Side-chain changes in a nanobody against bacterial nicotinate-nucleotide adenylyltransferase

The target was bacterial nicotinate-nucleotide adenylyltransferase: MKVGLYFGSFNPIHIGHLIIANHIAEYSDLDQVWFVVTPHNPFKKKSSLLDNYQRLEMVYRATKDYQRLQPSNIEFNLPQPNYTVNTLVHLQEKYPNYEFALIMEKTT

The starting nanobody, numbered sequentially along its chain, was: QVQLVESGGGLVQAGGSLKVSCAASGRSPNLVVMAWFRQAPGKEREFVSGINLFDSAKYADSVKGRFTISRDNTKNTVSLQMDSLKPEDTAVYYCAADLIYRRNFGNEDFYDYWGQGTQVTVSS

Predicted starting complex, target first:
């Protein structure tokens, strides 16, 4: 299985995210696109920032009818800060038969 | 460490009903996926039902329409209401859980946490 990883805070997910992910899923060799929800930075406080599970739920509800799109909370229980390379190592350990590709890297 | 404890198993007549429950003991993180598997003597363990944190549920074809899964997110508890029970439903029922979201509930290799099982016996 080939999985594309779309990292972001998704606070919240919006139609632009869905258009990009669905296009990549349809016109690439990827079997799935995972919206990897970046967990809250404990040192960053904003009144508009949804908690981790609220953002995960919104991604779930936006993607549940798209067979090739889904949320991922794989970073929620990893030590912070969440570096992409550490997340990839963890994913490869958990899913040894999967191939992972980066679609977009988080900028923080 | 998550420890899962099943309860509510027992002996019931065919056509009867039974409810099994599973709870995480102690302090535990949010269990994003919770599921029931079962194993009859001499058979491989098979998926029965699963539910995610957002109340999306799935059922094996053999139990669809007869079993209902539900969860209480405040207590990290999952329950399986089993109606119209058949002798073929006789098995040890295992609770399974994971911290990671997934769409496919039926792959037992993806669950990190398992209970000890509770026996359900359906007599004819």
């Amino acid at each position: 299985m080939k999985v594309g990883l779309y990292f972001g805070s998704f606070n919240p997910i919006h139609i632009g995210h869905l258009i990009i992910a669905n296009h990549i899923a349809e016109y690439s060799d990827l079997d799935q696109v995972w919206f990897v929800v970046t967990p809250h930075n404990p040192f960053k406080k904003k009144s508009s920032l949804l908690d981790n599970y609220q953002r995960l739920e919104m991604v779930y509800r936006a993607t549940k009818d798209y067979q090739r799109l889904q949320p991922s909370n794989i970073e929620f229980n990893l030590p912070q800060p969440n570096y992409t390379v550490n997340t990839l190592v963890h994913l490869q350990e958990k899913y040894p038969n999967y191939e992972f590709a980066l679609i977009m890297e988080k900028t923080t | 460490q998550v420890q899962l404890v099943e309860s509510g198993g027992g002996l019931v007549q065919a056509g009867g009903s039974l409810k099994v429950s599973c709870a995480a003991s102690g302090r535990s993180p949010n269990l994003v996926v919770m599921a029931w598997f079962r194993q009859a003597p001499g058979k491989e363990r098979e998926f029965v039902s699963g539910i995610n944190l957002f109340d999306s549920a799935k059922y094996a074809d053999s139990v669809k329409g007869r079993f209902t899964i539900s969860r209480d997110n405040t207590k990290n508890t999952v329950s399986l209401q089993m109606d119209s029970l058949k002798p073929e439903d006789t098995a040890v029922y295992y609770c399974a859980a994971d911290l990671i979201y997934r769409r496919n509930f039926g792959n037992e290799d993806f669950y990190d946490y398992w209970g000890q099982g509770t026996q359900v016996t359906v007599s004819s």

All structures and binding outcomes were computed predictions, and none was tested by experiment.

The first variant was p.Leu53Ala + p.Phe54Trp, in CDR2. Binder Leu53 had rested on target Tyr53, and Phe54 on the target's helical residues Leu56, Glu57 and Tyr60. Predicted affinity fell sharply relative to the parent sequence, the best design so far. No reliable binding geometry emerged. The larger indole may have fitted the helix poorly, although the two changes could not be separated.

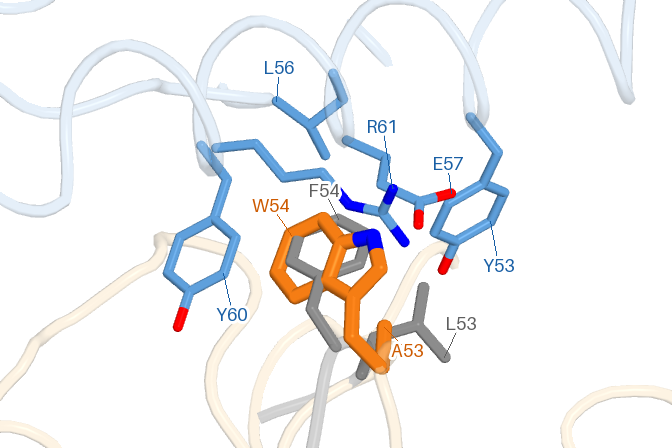
The p.Leu53Ala + p.Phe54Trp changes, with old side chains gray, new ones orange, and target Tyr53, Leu56, Glu57, Tyr60 and Arg61 blue. Only one of the repeated predictions is pictured each time, with dashes for its possible hydrogen bonds; the text follows the consensus of the predictions, so the two can differ.

In p.Ser56Gly + p.Phe110Leu, the CDR2 serine had touched and hydrogen-bonded to target Tyr60, and the CDR3 phenylalanine had lain against target Tyr95. The effect on predicted binding was an improvement. Gly56 only grazed Tyr60, but binder Asn52 now met that ring, and Leu110 reached both target Lys94 and Tyr95. Binder Arg103 exchanged a hydrogen bond to the target backbone at Gln67 for one at Lys64. Smaller side chains perhaps let the loops settle more closely. Both changes were carried forward.

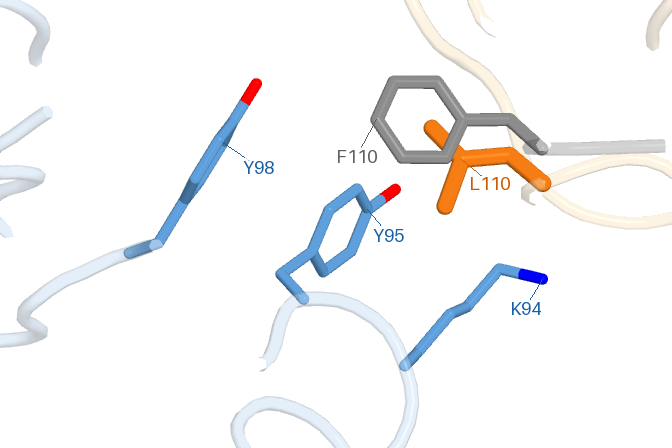
The p.Phe110Leu change beside target Lys94, Tyr95 and Tyr98.

The variant p.Phe54Leu + p.Leu99Ile altered the ring covering target Leu56, Glu57 and Tyr60, and a CDR3 residue whose backbone hydrogen-bonded to target Asn73. It showed greatly reduced predicted binding and could not be placed with confidence. Either the loss of a flat aromatic face or branching beside the bonded backbone could have been responsible.

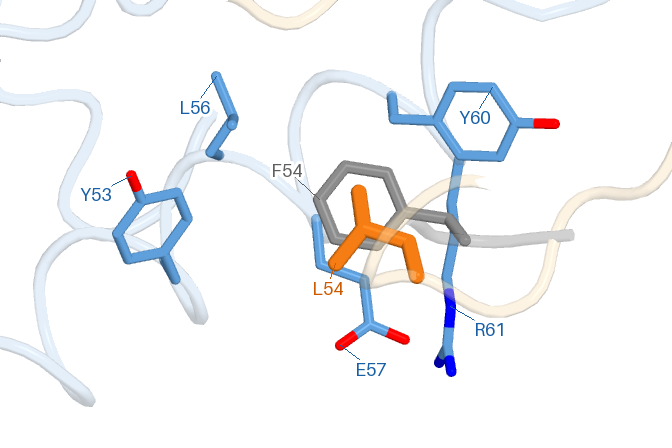
The p.Phe54Leu change among target Tyr53, Leu56, Glu57, Tyr60 and Arg61.

The single change p.Leu53Arg put a positive charge where leucine had met target Tyr53. Modelled association was strongly disfavored relative to the parent sequence. Arginine still lay against Tyr53, but binder Asp55 replaced Asn52 at target Tyr60, binder Leu99 reached target Asn77, and Arg103 lost its bond to target Lys64. Accommodating the long, charged side chain apparently disturbed the wider interface.

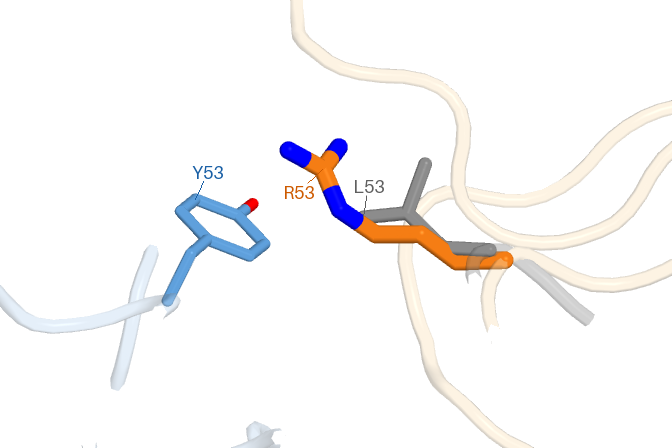
The p.Leu53Arg change beside target Tyr53.

In p.Val32Ile + p.Arg102Lys, the CDR1 valine had skimmed target Tyr53 and Asn73, while the CDR3 arginine had sat near the like charge of target Lys94. The computed verdict was neutral, and the parent sequence stayed. Ile32 made fuller contact with Tyr53, and Lys102 brushed target Gln70. Both changes conserved their chemistry, including the positive charge, which may explain the indifference.

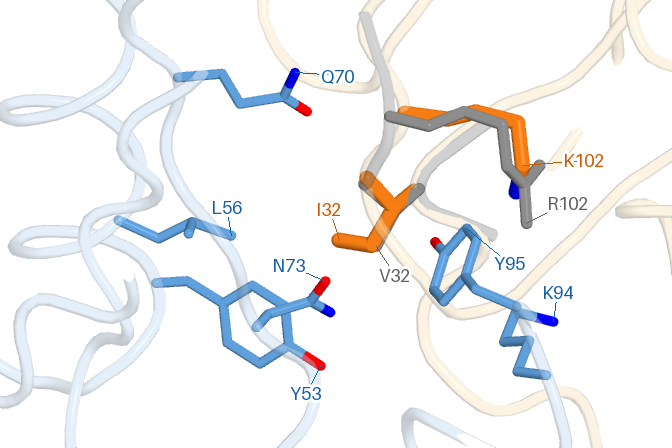
The p.Val32Ile + p.Arg102Lys changes with target Tyr53, Leu56, Gln70, Asn73, Lys94 and Tyr95.

The changes p.Asn52Ile + p.Tyr101Glu replaced two binder residues that touched target Tyr60. Tyr101 had also covered target Gln70 and Pro71 and bonded through its backbone to Asn73. Predicted affinity decreased steeply, and no dependable complex was obtained. A carboxylate would plausibly be costly to bury against tyrosine and proline rings, though the isoleucine may have contributed.

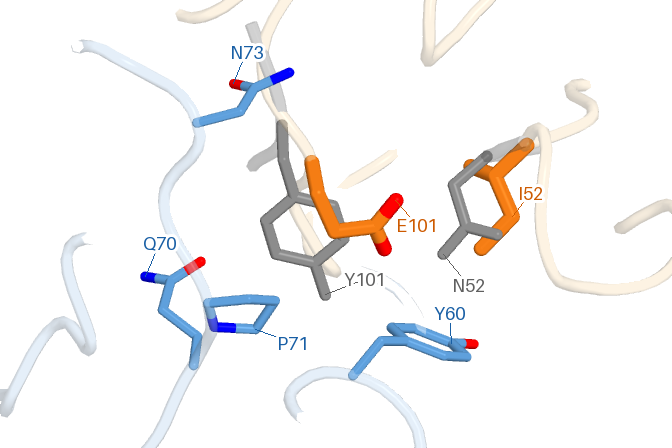
The p.Asn52Ile + p.Tyr101Glu changes with target Tyr60, Gln70, Pro71 and Asn73.

The variant p.Phe54Val + p.Leu110Phe shortened the side chain lying on target Leu56, Glu57 and Tyr60, and restored phenylalanine where leucine had met target Lys94 and Tyr95. The effect on predicted binding was a large reduction, with the binder's placement left uncertain. Because Phe110 had been compatible with the starting interface, suspicion fell mainly on valine, probably too small to span the helical patch.

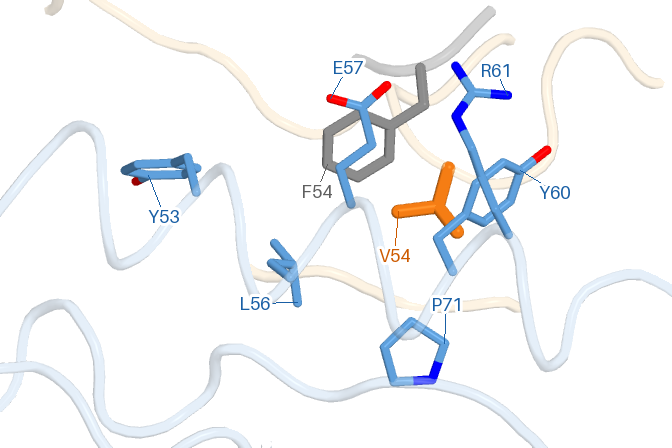
The p.Phe54Val change, overlaid on the parent sequence's pose, with target Tyr53, Leu56, Glu57, Tyr60, Arg61 and Pro71.

In p.Leu53Asp + p.Tyr101Leu, the original leucine had contacted target Tyr53, and the tyrosine target Tyr60, Gln70, Pro71 and Asn73. The variant showed essentially unchanged predicted binding and was not kept. Asp53 hydrogen-bonded to Tyr53, while Leu101 retained the backbone bond to Asn73 and nestled against target Leu56, Tyr60 and Pro71. Other contacts were both gained and lost. An aliphatic group seemed able to replace the ring at 101, at least in this pairing.

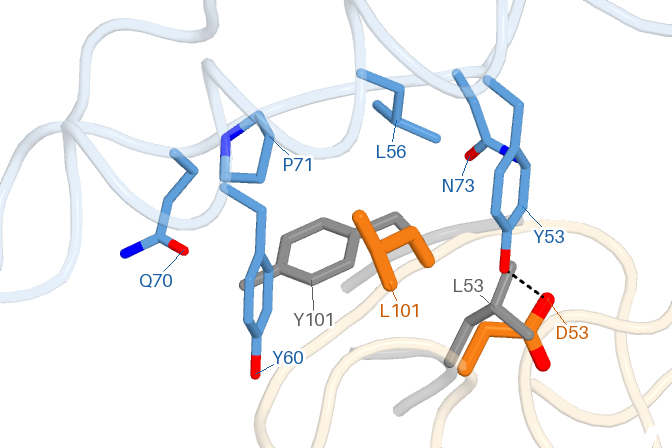
The p.Leu53Asp + p.Tyr101Leu changes with target Tyr53, Leu56, Tyr60, Gln70, Pro71 and Asn73.

Next came p.Leu53Val + p.Arg103Phe. The leucine had leaned on target Tyr53, and the CDR3 arginine had hydrogen-bonded to the target backbone at Thr63, Lys64, Tyr66 and Leu69. Modelled association was disfavored relative to the parent sequence. Val53 made no lasting contact, and Phe103 formed only a backbone hydrogen bond with target Gln70. The likelier cause was the loss of arginine's network, since a phenyl ring cannot donate such bonds to carbonyl oxygens.

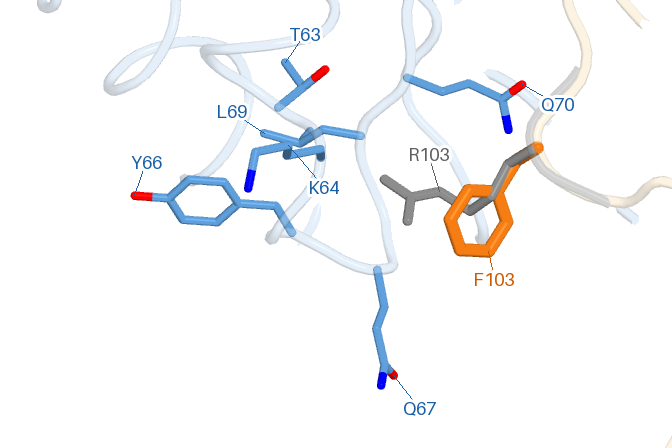
The p.Arg103Phe change with target Thr63, Lys64, Tyr66, Gln67, Leu69 and Gln70.

The change p.Ile100Pro replaced a CDR3 side chain that lay against target Asn73, Ile74 and Lys94. The computed verdict was a heavy loss. Proline kept the Ile74 and Lys94 contacts, and new ones appeared, including a salt bridge from binder Asp112 to Lys94. However, binder Asn52 left target Tyr60, and Arg103 released target Lys64. Proline's constrained backbone may have distorted the loop.

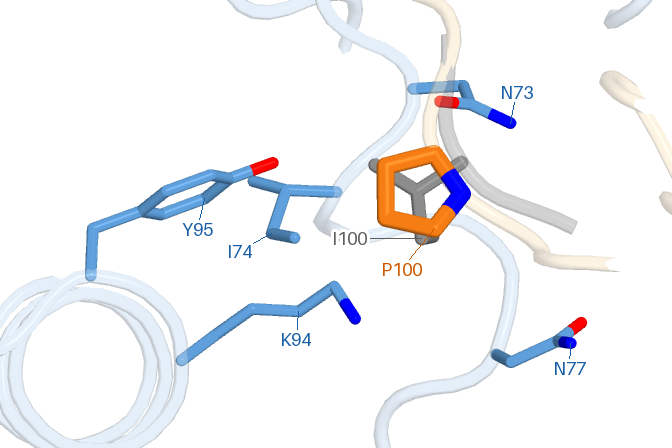
The p.Ile100Pro change with target Asn73, Ile74, Asn77, Lys94 and Tyr95.

At the same position, p.Ile100Gly removed the side chain that met target Asn73, Ile74 and Lys94. Predicted affinity was maintained, and the parent sequence stood. Glycine made only glancing contact with Asn73. This suggested that isoleucine's packing contributed little, and that proline's penalty had come from backbone geometry.

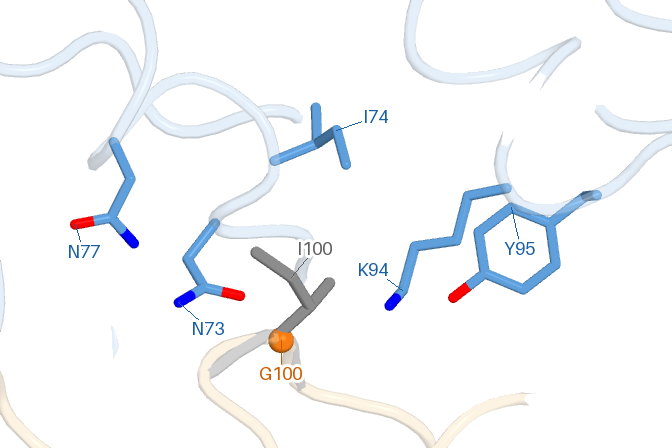
The p.Ile100Gly change with target Asn73, Ile74, Asn77, Lys94 and Tyr95.

The variant p.Asn52Lys + p.Ile100Gln altered that isoleucine along with the asparagine resting on target Tyr60. The effect on predicted binding was a severe reduction, and no trustworthy arrangement of the two chains emerged. Since position 100 had tolerated glycine, a long cation at 52 was the more plausible cause, although glutamine was never tried alone.

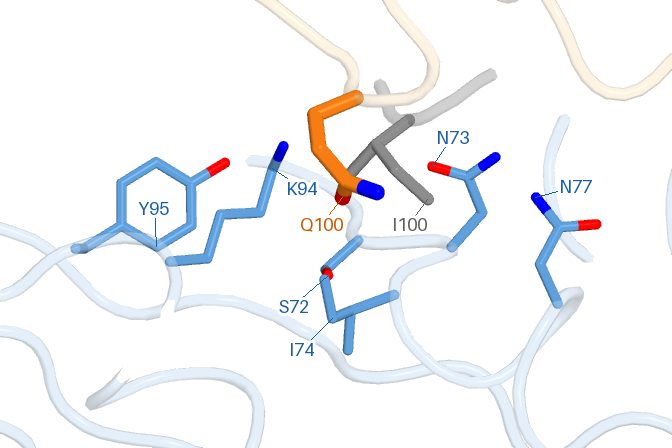
The p.Ile100Gln change with target Ser72, Asn73, Ile74, Asn77, Lys94 and Tyr95.

The change p.Leu53Ile moved the branch point of the side chain touching target Tyr53. The variant showed about the same predicted binding and was set aside. Ile53 had no persistent partner, and binder Ile100 lost contact with target Asn73. Packing from binder position 53 therefore appeared dispensable, which further implicated the arginine change in p.Leu53Val + p.Arg103Phe.

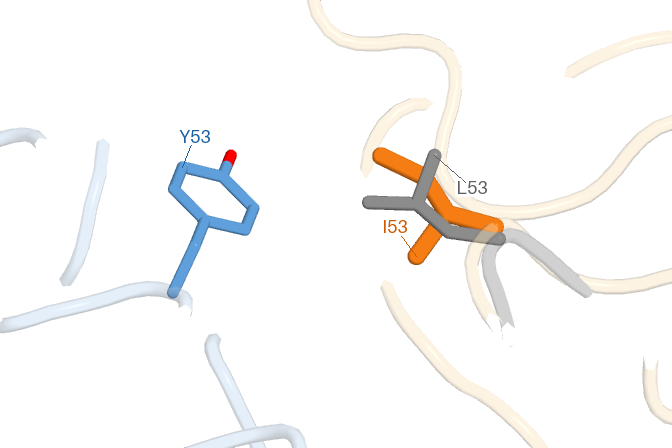
The p.Leu53Ile change beside target Tyr53.

In p.Ile100Leu, an isomer replaced the side chain lying on target Asn73, Ile74 and Lys94. Modelled association was on par with the parent sequence, which was retained. Leucine touched the same residues, and binder Asp112 formed a salt bridge with Lys94. The site seemed indifferent to branching, and the added bridge brought no evident benefit.

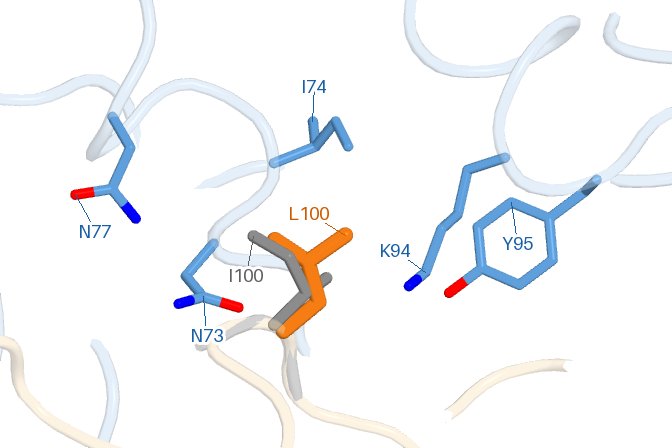
The p.Ile100Leu change with target Asn73, Ile74, Asn77, Lys94 and Tyr95.

With p.Leu53Phe, an aromatic ring replaced the leucine on target Tyr53. The computed verdict was neutral, and the change was not kept. Phenylalanine preserved that contact, while binder Ile100 again slipped from target Asn73. Pairing two rings seemingly offered nothing beyond what leucine supplied.

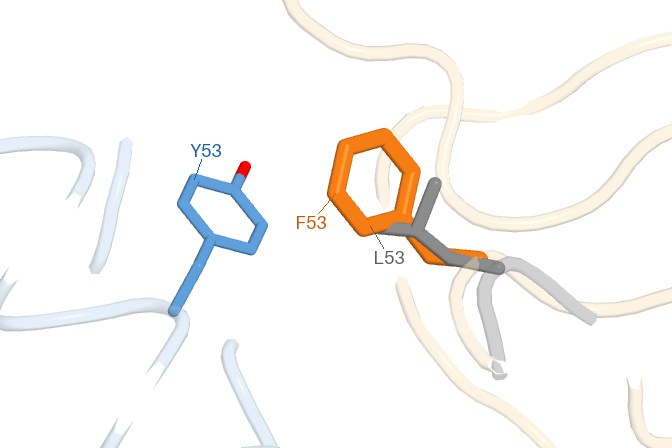
The p.Leu53Phe change beside target Tyr53.

In p.Asn30Ile + p.Leu99Pro, the CDR1 asparagine had rested on target Tyr53, and the leucine's backbone had bonded to target Asn73. Predicted affinity held steady, leaving the parent sequence in place. Both contacts survived. The bond at 99 presumably used the carbonyl oxygen, which proline retains, and the loop there apparently accepted a constraint that had been costly at 100.

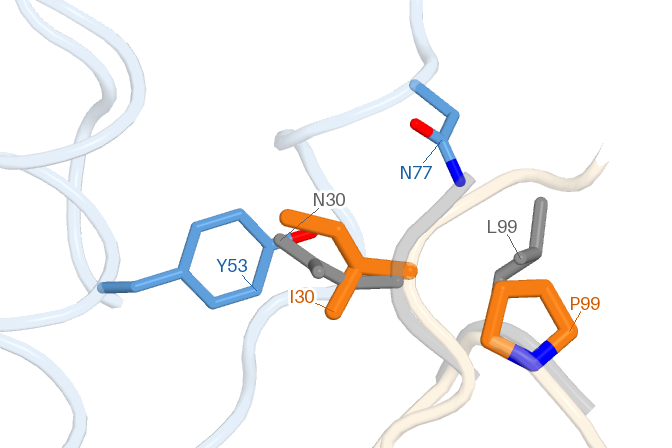
The p.Asn30Ile + p.Leu99Pro changes with target Tyr53 and Asn77.

The change p.Arg102Phe put an uncharged ring where arginine had sat near target Lys94. The effect on predicted binding was an improvement, and the change was carried forward. Phe102 merely brushed target Gln70, while binder Asp112 gained a salt bridge to Lys94. Removing a positive charge near that lysine was the likely benefit, consistent with the neutral result when lysine occupied 102. The bridge alone seemed insufficient, having appeared earlier without a gain.

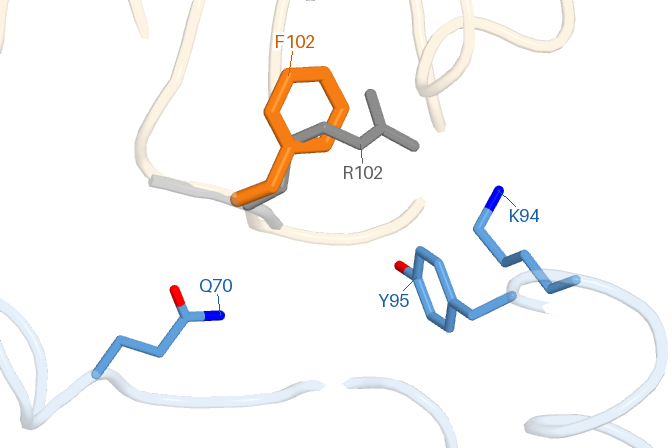
The p.Arg102Phe change with target Gln70, Lys94 and Tyr95.

In p.Asn30Leu, a nonpolar side chain of similar size replaced the amide on target Tyr53. The variant showed about the same predicted binding as the new parent sequence and was not adopted. Leu30 only skimmed Tyr53, and binder Asn52 gained a hydrogen bond to target Tyr60. As with isoleucine earlier, the amide at 30 appeared unnecessary.

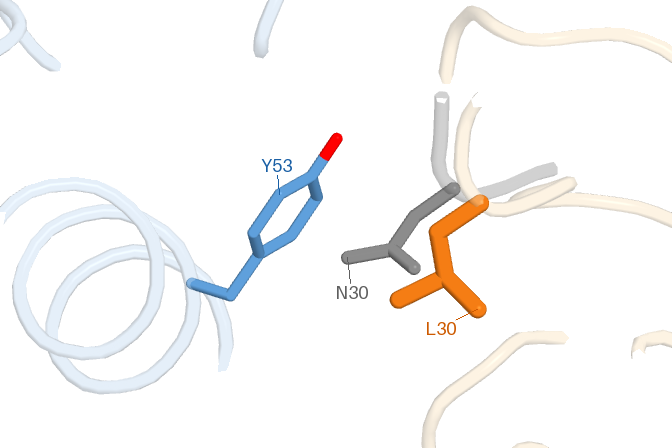
The p.Asn30Leu change beside target Tyr53.

The best design overall carried p.Ser56Gly + p.Arg102Phe + p.Phe110Leu. Its interface was modelled with confidence, and its predicted binding was far better than that of the starting nanobody. Its sequence was: QVQLVESGGGLVQAGGSLKVSCAASGRSPNLVVMAWFRQAPGKEREFVSGINLFDGAKYADSVKGRFTISRDNTKNTVSLQMDSLKPEDTAVYYCAADLIYFRNFGNEDLYDYWGQGTQVTVSS

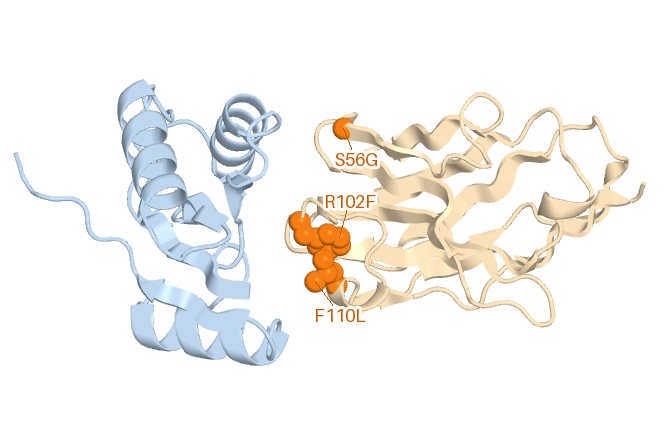
The whole final complex, with the target pale blue, the binder pale orange, and the changes p.Ser56Gly + p.Arg102Phe + p.Phe110Leu as orange spheres.

Taken together, the predictions favored a binder with Phe54 across the target helix at Leu56, Glu57 and Tyr60, Asn52 beside target Tyr60, tyrosine or leucine at 101 against target Tyr60 and Pro71, and Arg103 donating hydrogen bonds to the target backbone at Lys64 and Leu69. These preferences were all inferred from paired changes. The backbone of binder residues 99 and 101 held target Asn73. Near target Lys94, which finally formed salt bridges with binder Asp98 and Asp112, uncharged phenylalanine was preferred to arginine at 102, and the smaller Gly56 and Leu110 were favored as a pair.

Binder positions 30, 53 and 100 accepted varied side chains without predicted gain. The predictions argued most directly against arginine at 53 and proline at 100, and, less certainly, against replacing Asn52, Phe54 or Arg103, or placing a negative charge at 101.